Q: The target is an IS200/IS605 family transposase.

Target sequence: MADTYSQIYIHIVFAVKGRLNLISPRWKDELYKYITGIITNDGQKLIAINGMPNHIYILIGLKPTIALSDLVRDIKASSSKFINTQKWIAGKFEWQHGFGAFSCGHSQLTKVINYIQNQEEHHKTKTFREEYLEFLKLYNVDFKEEFIFEEA

Starting binder: QSMTALEFLDLLLERGRITEEQREDILFMLAPMFPVIGGMEEARFIFYFETDDSESLEIEIPFRRRRR

Folding the sequences together gives this model.
């Protein structure tokens, strides 16, 4: 069931603390299922989830019943506790502070889903780095002066 | 005003608005997101960090495709 607010699609990325490669292929799918449950219990729609050993990326349909930062805080807190309870690693698992997000329109949804689902086949290390550097050169940032100045 | 993403992040670092670790985190998190915007004229990325003072830092990076 779609309500009028379900057209907000958010791609979310956050990293393991220190960008350590702690998320193992042996248990990553169980982690993703747990995170899916957190998102669903918070009343939000999971569209896709995947990751690498050092980060998670998630595509959701965001309903305006929760702030995005509160949702991500809940995901991080609950999933780090879950990982530690499972004792999947030797030591304490923590997420890095912060997250990144990007909103996309419905017309881009299929492309985003395909990227998330096929990441390993899509990227070679050298080619991915070269494409990323080209992206950084192809796009400008428009910014407002309040990001730079603090009021006296 | 307009500049490259790297120049923008360097400016934020120089002005003390972000830390070196946050700059590296932004670039790290941006990397897996960029392929999905291929071909778009513009894209808006938001980076959010919790701070120790019960404040949060939110940085919006509105990318626009270079014309020349």
């Amino acid at each position: 069931m779609a309500d009028t607010y379900s057209q907000i699609y958010i791609h979310i990325v956050f990293a393991v603390k220190g960008r350590l490669n702690l998320i193992s292929p042996r248990w990553k799918d169980e982690l993703y299922k747990y995170i899916t449950g957190i998102i669903t219990n918070d009343g939000q729609k999971l569209i896709a989830i995947n990751g690498m050993p050092n980060h998670i990326y998630i595509l959701i349909g965001l309903k305006p019943t929760i702030a995005l930062s509160d949702l991500v805080r809940d995901i991080k807190a609950s999933s780090s506790k879950f990982i530690n309870t499972q004792k999947w690693i030797a030591g304490k698992f923590e997420w890095q502070h912060g997250f990144g997000a990007f909103s996309c329109g419905h017309s881009q949804l299929t492309k985003v889903i395909n990227y998330i689902q096929n990441q390993e086949e899509h990227h070679k290390t050298k080619t991915f780095r070269e494409e990323y550097l080209e992206f950084l050169k192809l796009y400008n940032v428009d910014f407002k002066e309040e990001f730079i100045f603090e009021e006296a | 005003q307009s500049m490259t993403a790297l120049e923008f992040l360097d400016l934020l670092l120089e002005r003390g608005r972000i830390t070196e670790e946050q700059r590296e985190d932004i670039l790290f998190m941006l990397a897996p997101m960029f392929p999905v915007i291929g071909g778009m004229e513009e894209a808006r990325f938001i980076f959010y960090f919790e701070t120790d003072d019960s404040e949060s830092l939110e940085i919006e990076i509105p990318f626009r495709r270079r014309r020349r």

Every structure and outcome here is a computed prediction, not a laboratory measurement.

The binder's Arg15, in helix 1, only grazes target Ile148 and Phe149. Does R15V make the binder less effective?

A: No, it is predicted to be about equally effective, so the starting sequence remains the working design. Valine rests against target Ile148, apparently adding too little to matter.

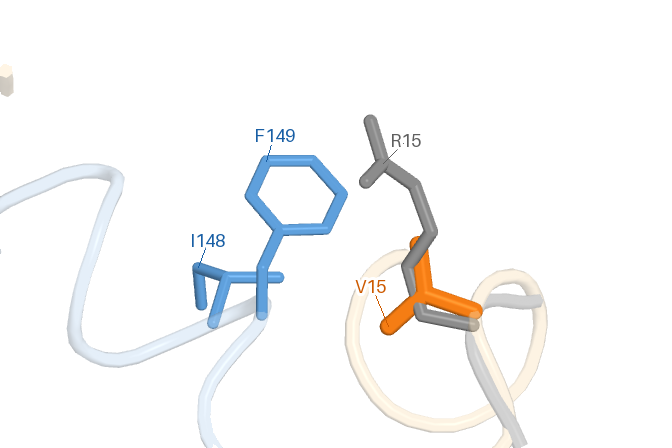
R15V beside target Ile148 and Phe149, with the old side chain gray, the new one orange and target residues blue. Throughout, dashed lines are the polar contacts of just the one model drawn; only those that persist from model to model count as bonds in the text.

Q: Binder Phe34, in helix 2, lies against target Phe128, Glu131, Tyr132 and Phe135. Does F34P improve complementarity?

A: No, predicted binding worsens. Proline keeps only Glu131 and Phe135, and binder Leu27 loses its backbone hydrogen bond to target Tyr132. Lacking an amide hydrogen, proline probably distorts the helix.

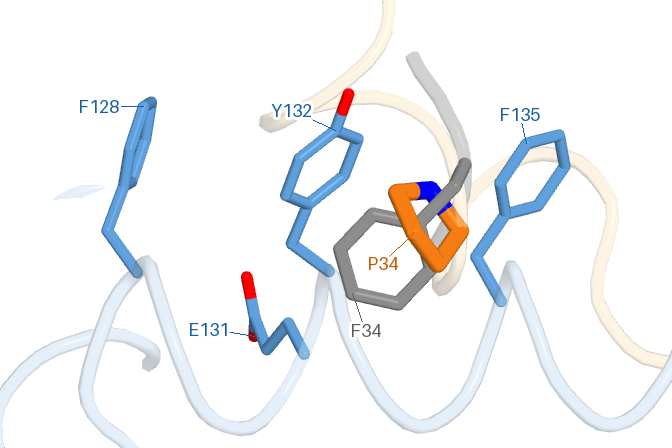
F34P with target Phe128, Glu131, Tyr132 and Phe135.

Q: In the same helix, Phe28 touches target Ala15, Arg19, Asn54 and His55. F28Y: good idea or bad for binding?

A: Bad idea; computed binding drops. Tyrosine hydrogen-bonds to Asn54 but loses His55, and nearby binder contacts with target Tyr132 disappear. Accommodating the hydroxyl may displace the helix.

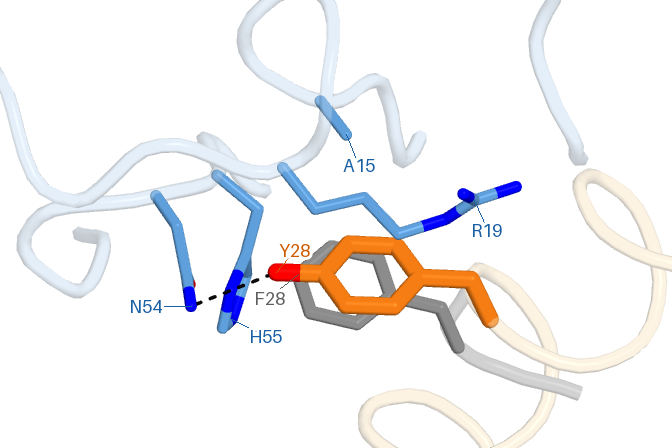
F28Y with target Ala15, Arg19, Asn54 and His55.

Q: Binder Glu50, on strand 1, just brushes target His97. Will the target be bound less tightly after E50Y?

A: Yes, less tightly, the prediction says. Tyrosine reaches target Arg73 and Phe99 and hydrogen-bonds with Ser69 and His97, but helix 2 loses contacts with target Val13, Gly100 and Tyr132. Those losses may outweigh the gains.

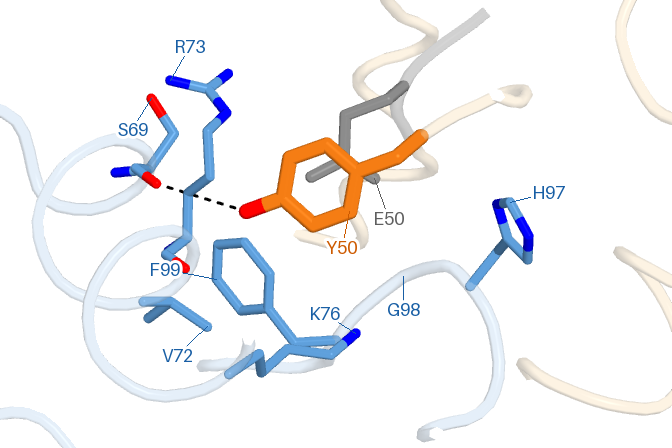
E50Y with target Ser69, Arg73, His97 and Phe99.

Q: Back at binder Arg15, with its glancing touch on target Ile148 and Phe149, would R15F strengthen the grip?

A: No, modelled binding stays roughly where it is, and arginine stays. The ring settles on both residues, so extra hydrophobic contact here seems worth little.

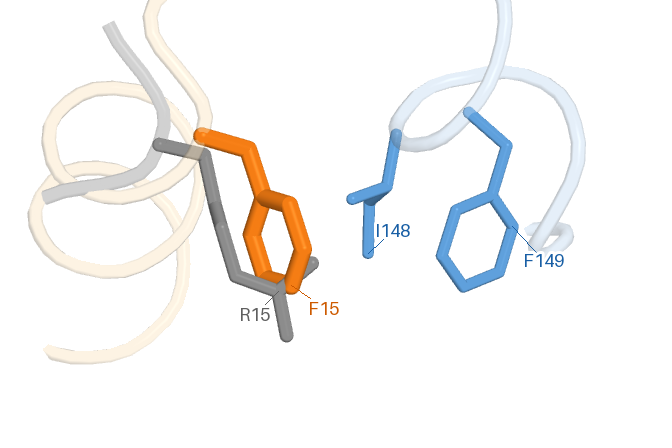
R15F with target Ile148 and Phe149.

Q: The binder's N-terminal Gln1 leans on target Phe143, their backbones hydrogen-bonded. Does Q1R render the binder less effective?

A: No, it is expected to bind about as well, and glutamine is retained. Arginine makes the same contacts, plausibly because a backbone bond depends little on the side chain.

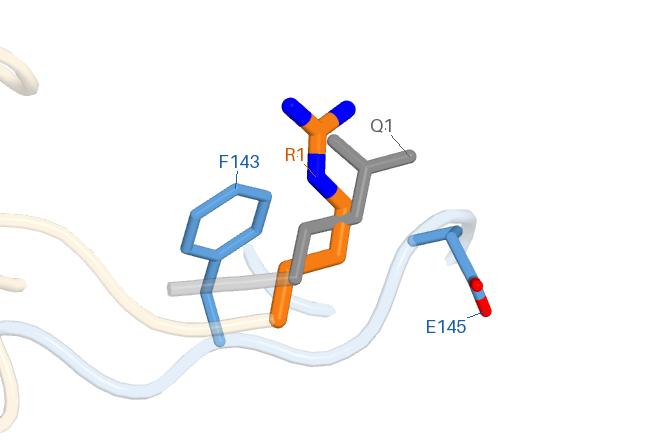
Q1R with target Phe143 and Glu145.

Q: Binder Pro32, in helix 2, touches target Val13 and His55, and its backbone hydrogen-bonds to target Tyr115. Does P32L improve the fit?

A: Yes, predicted binding improves, and this becomes the working design. Leucine keeps those contacts. Binder Ala5, Phe28 and Met29 gain packing with target Phe135, Phe128 and Gln96 respectively, while hydrogen bonds to target Gln96 and Arg19 go. Leucine may relax the helix and fill this partly hydrophobic surface better.

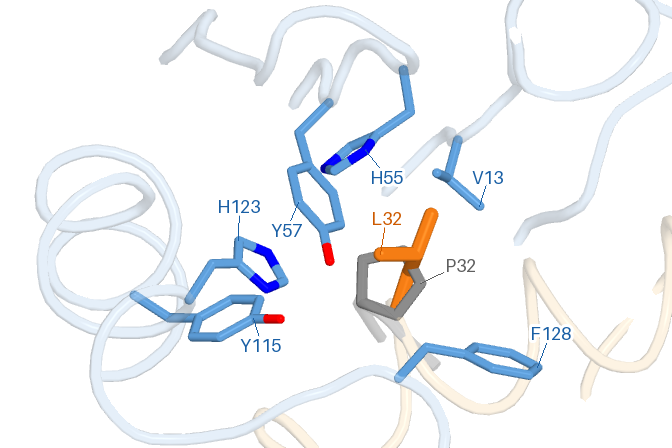
P32L with target Val13, His55, Tyr57 and Tyr115.

Q: Next door, binder Met33 covers target Val13, Gly100, Ala101 and Phe102. Is M33F a good or bad idea?

A: A bad one; predicted affinity falls. The ring adds target His11, but binder Val36 loses Phe102. A rigid, bulky side chain probably crowds this site.

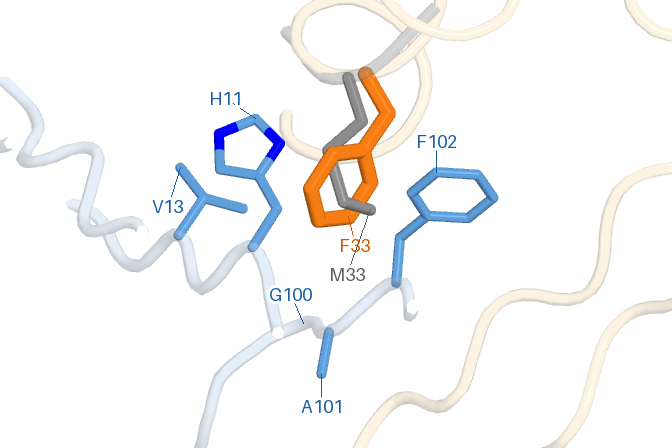
M33F with target His11, Val13, Gly100, Ala101 and Phe102.

Q: Binder Phe63, on strand 2, nestles against target Phe135, Tyr139 and Val141. Will F63H leave the target less tightly bound?

A: Yes, the modelled hold loosens. Histidine finds no lasting target contact, and helix 2 loses contacts with target Val13 and Gly100. The more polar ring may disrupt hydrophobic packing that positions the binder.

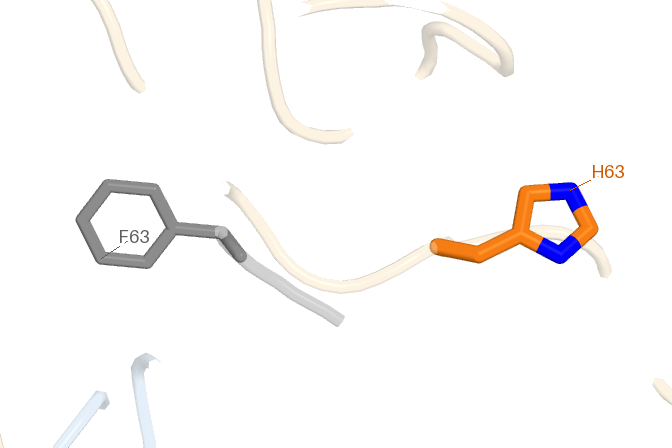
F63H, with the old binder laid onto the new pose and no target residue near enough to draw.

Q: Binder Ile37, ending helix 2, touches target Phe102 and Tyr139, its backbone hydrogen-bonding to the latter. Would I37F strengthen the grip?

A: No, it is predicted to weaken it. Phenylalanine keeps those interactions and adds target Phe135, so the contacts don't explain the result.

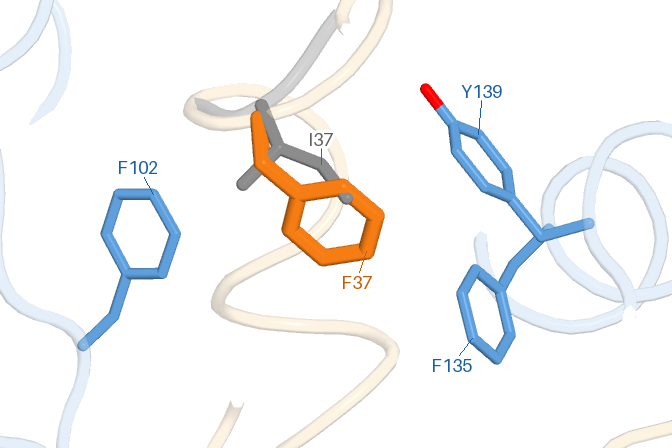
I37F with target Phe102, Phe135 and Tyr139.

Q: Binder Met33 still spans target Val13 and Gly100 through Phe102. Does M33T make the binder less effective?

A: Yes, less effective in the prediction. Threonine reaches only Phe102, and binder Phe49 comes off target His97 and Gly98. This short, branched side chain likely leaves the site underfilled.

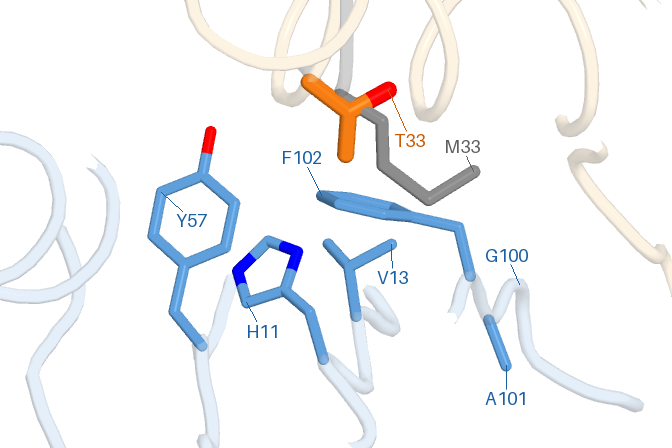
M33T with target Val13, Gly100, Ala101 and Phe102.

Q: In the working design, binder Phe34 meets target Glu134, Phe135, Leu138 and Tyr139. Does F34K improve complementarity?

A: No, computed binding is essentially unchanged, and the substitution isn't kept. The binder shifts, and lysine touches only Phe135. The ring appears dispensable, which suggests that proline's problem here is its backbone.

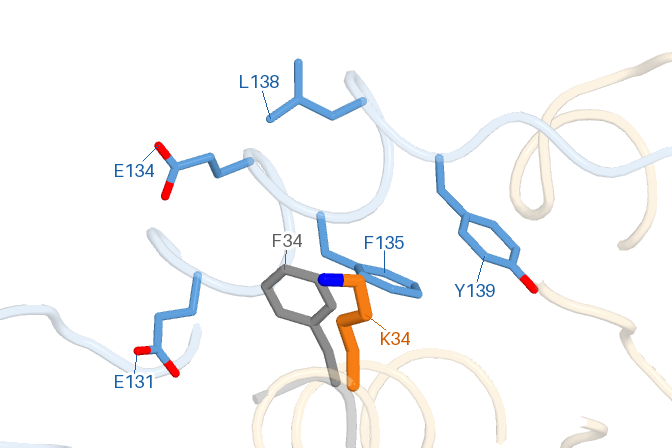
F34K with target Glu134, Phe135, Leu138 and Tyr139.

Q: M33Q replaces the binder methionine lying across target Val13 and Gly100 through Phe102. Good idea or bad?

A: Bad; expected binding drops. Glutamine hydrogen-bonds to target His11 but gives up Gly100 and Ala101. Taken with phenylalanine and threonine, this suggests the site prefers a long, flexible, nonpolar side chain.

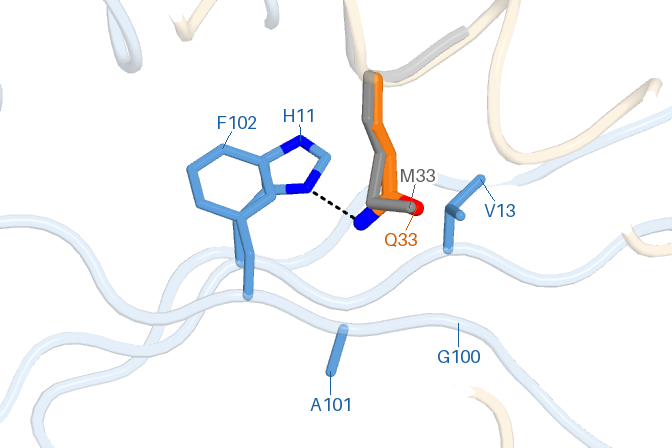
M33Q with target His11, Val13, Gly100, Ala101 and Phe102.

Q: Binder Met29, in helix 2, contacts target Val13, Gln96, Phe99 and Gly100. Will binding be less tight after M29T?

A: Yes, far less tight by prediction. Threonine loses Gln96 and Phe99, and contacts along binder strand 1 rearrange. Methionine's reach probably helps seat helix and strand together, and threonine also suits helices poorly.

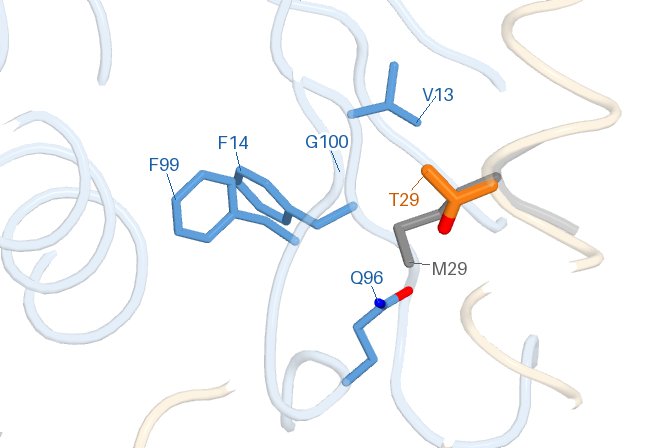
M29T with target Val13, Gln96, Phe99 and Gly100.

Q: Binder Pro62, on strand 2, pairs its backbone with target Asp142 and touches target Phe147. Would P62R strengthen the grip?

A: No, predicted binding stays about level, so proline remains. Arginine loses Phe147 but keeps the backbone hydrogen bond, and gains and losses elsewhere may cancel.

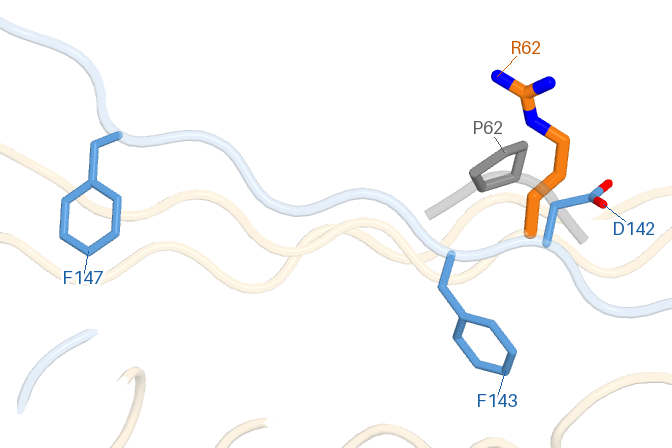
P62R with target Asp142, Phe143 and Phe147.

Q: On the same strand, Ile59 only skims target Phe147. Does I59G render the binder less effective?

A: Yes, it is modelled as far less effective. Glycine makes no stable target contact, the binder moves, and its N-terminal region loses contacts with target Phe135, Val141 and Phe143. Isoleucine probably supports the binder's own fold, which flexible glycine would loosen.

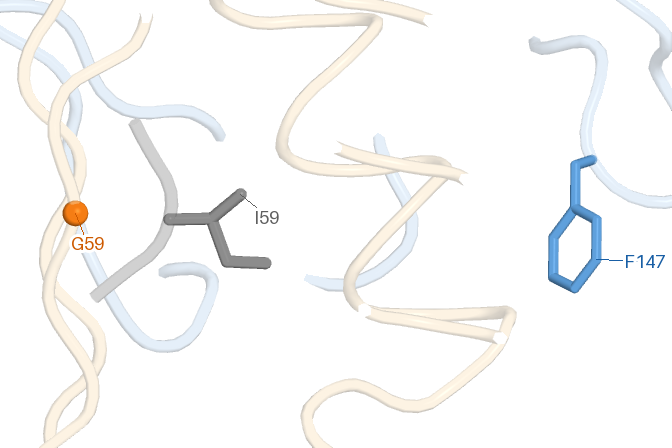
I59G with target Phe147.

Q: Binder Val36, in helix 2, sits against target Phe102, Val112 and Tyr115. Does V36A improve complementarity?

A: Yes, predicted binding improves, and V36A joins the working design. Alanine keeps Phe102 and Tyr115 as the binder repositions, with its Met3 and Phe8 leaving target Phe143. No new contact explains the gain, though a smaller side chain may let the helix settle better.

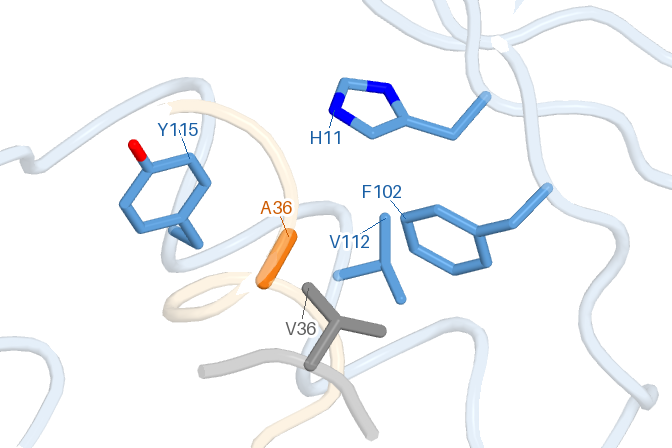
V36A with target Phe102, Val112 and Tyr115.

Q: Binder Phe63 now has no consistent contact with the target. F63S: good idea or bad?

A: Bad idea; computed binding drops sharply. Serine also stays clear of the target, but the binder shifts, regaining N-terminal contacts with target Phe143 while its Glu50 loses packing against target Arg73. As with histidine, the likely cost is hydrophobic packing that holds the binder in shape.

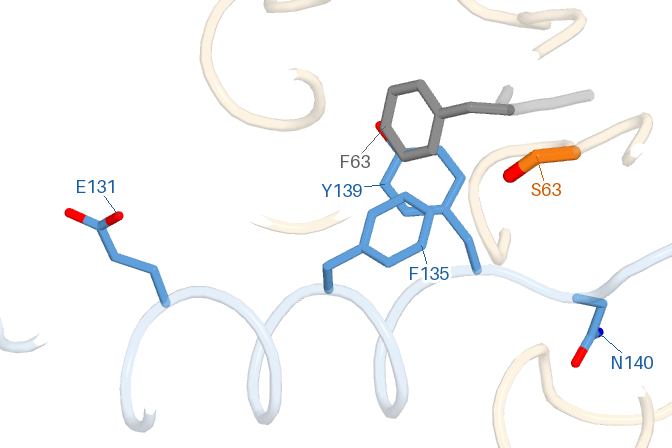
F63S with target Glu131, Phe135, Tyr139 and Asn140.

Q: Which design comes out best overall?

A: P32L/V36A, which is predicted to bind far better than the start.

Its sequence: QSMTALEFLDLLLERGRITEEQREDILFMLALMFPAIGGMEEARFIFYFETDDSESLEIEIPFRRRRR

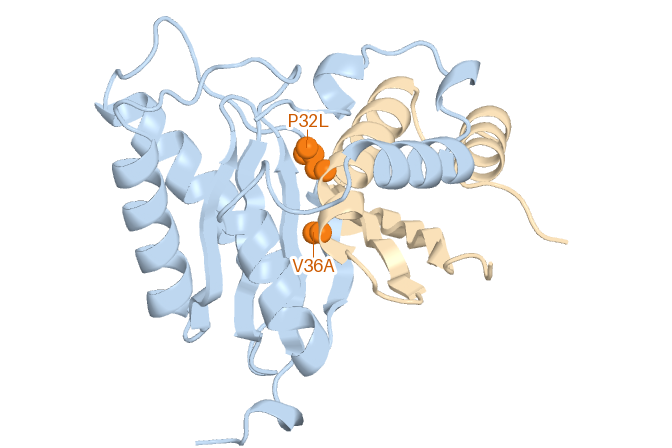
The whole final complex, with the target pale blue, the binder pale orange and the P32L/V36A side chains as orange spheres.

Q: What does this target want from a binder?

A: The predictions favor a largely nonpolar helix over target Val13, Phe99 through Phe102, and Tyr115. On the binder, that means phenylalanine at 28, long, flexible methionines at 29 and 33, leucine at 32, small alanine at 36 and isoleucine at 37. Alongside, binder Ile46 and Tyr48 pair backbones with target Ala101 and Phe99. Binder Glu24 and Asp25 form salt bridges with target Arg19, as binder Glu50 does with target Arg73.

They also favor keeping binder Ile59 and Phe63, probably for the fold, while positions 1, 15 and 62 tolerate the substitutions tried. They argue against proline at 34, where lysine is acceptable, against shortening either methionine, against a polar residue at 33, and against tyrosine at 28 or 50 or phenylalanine at 33 or 37, even where these add contacts.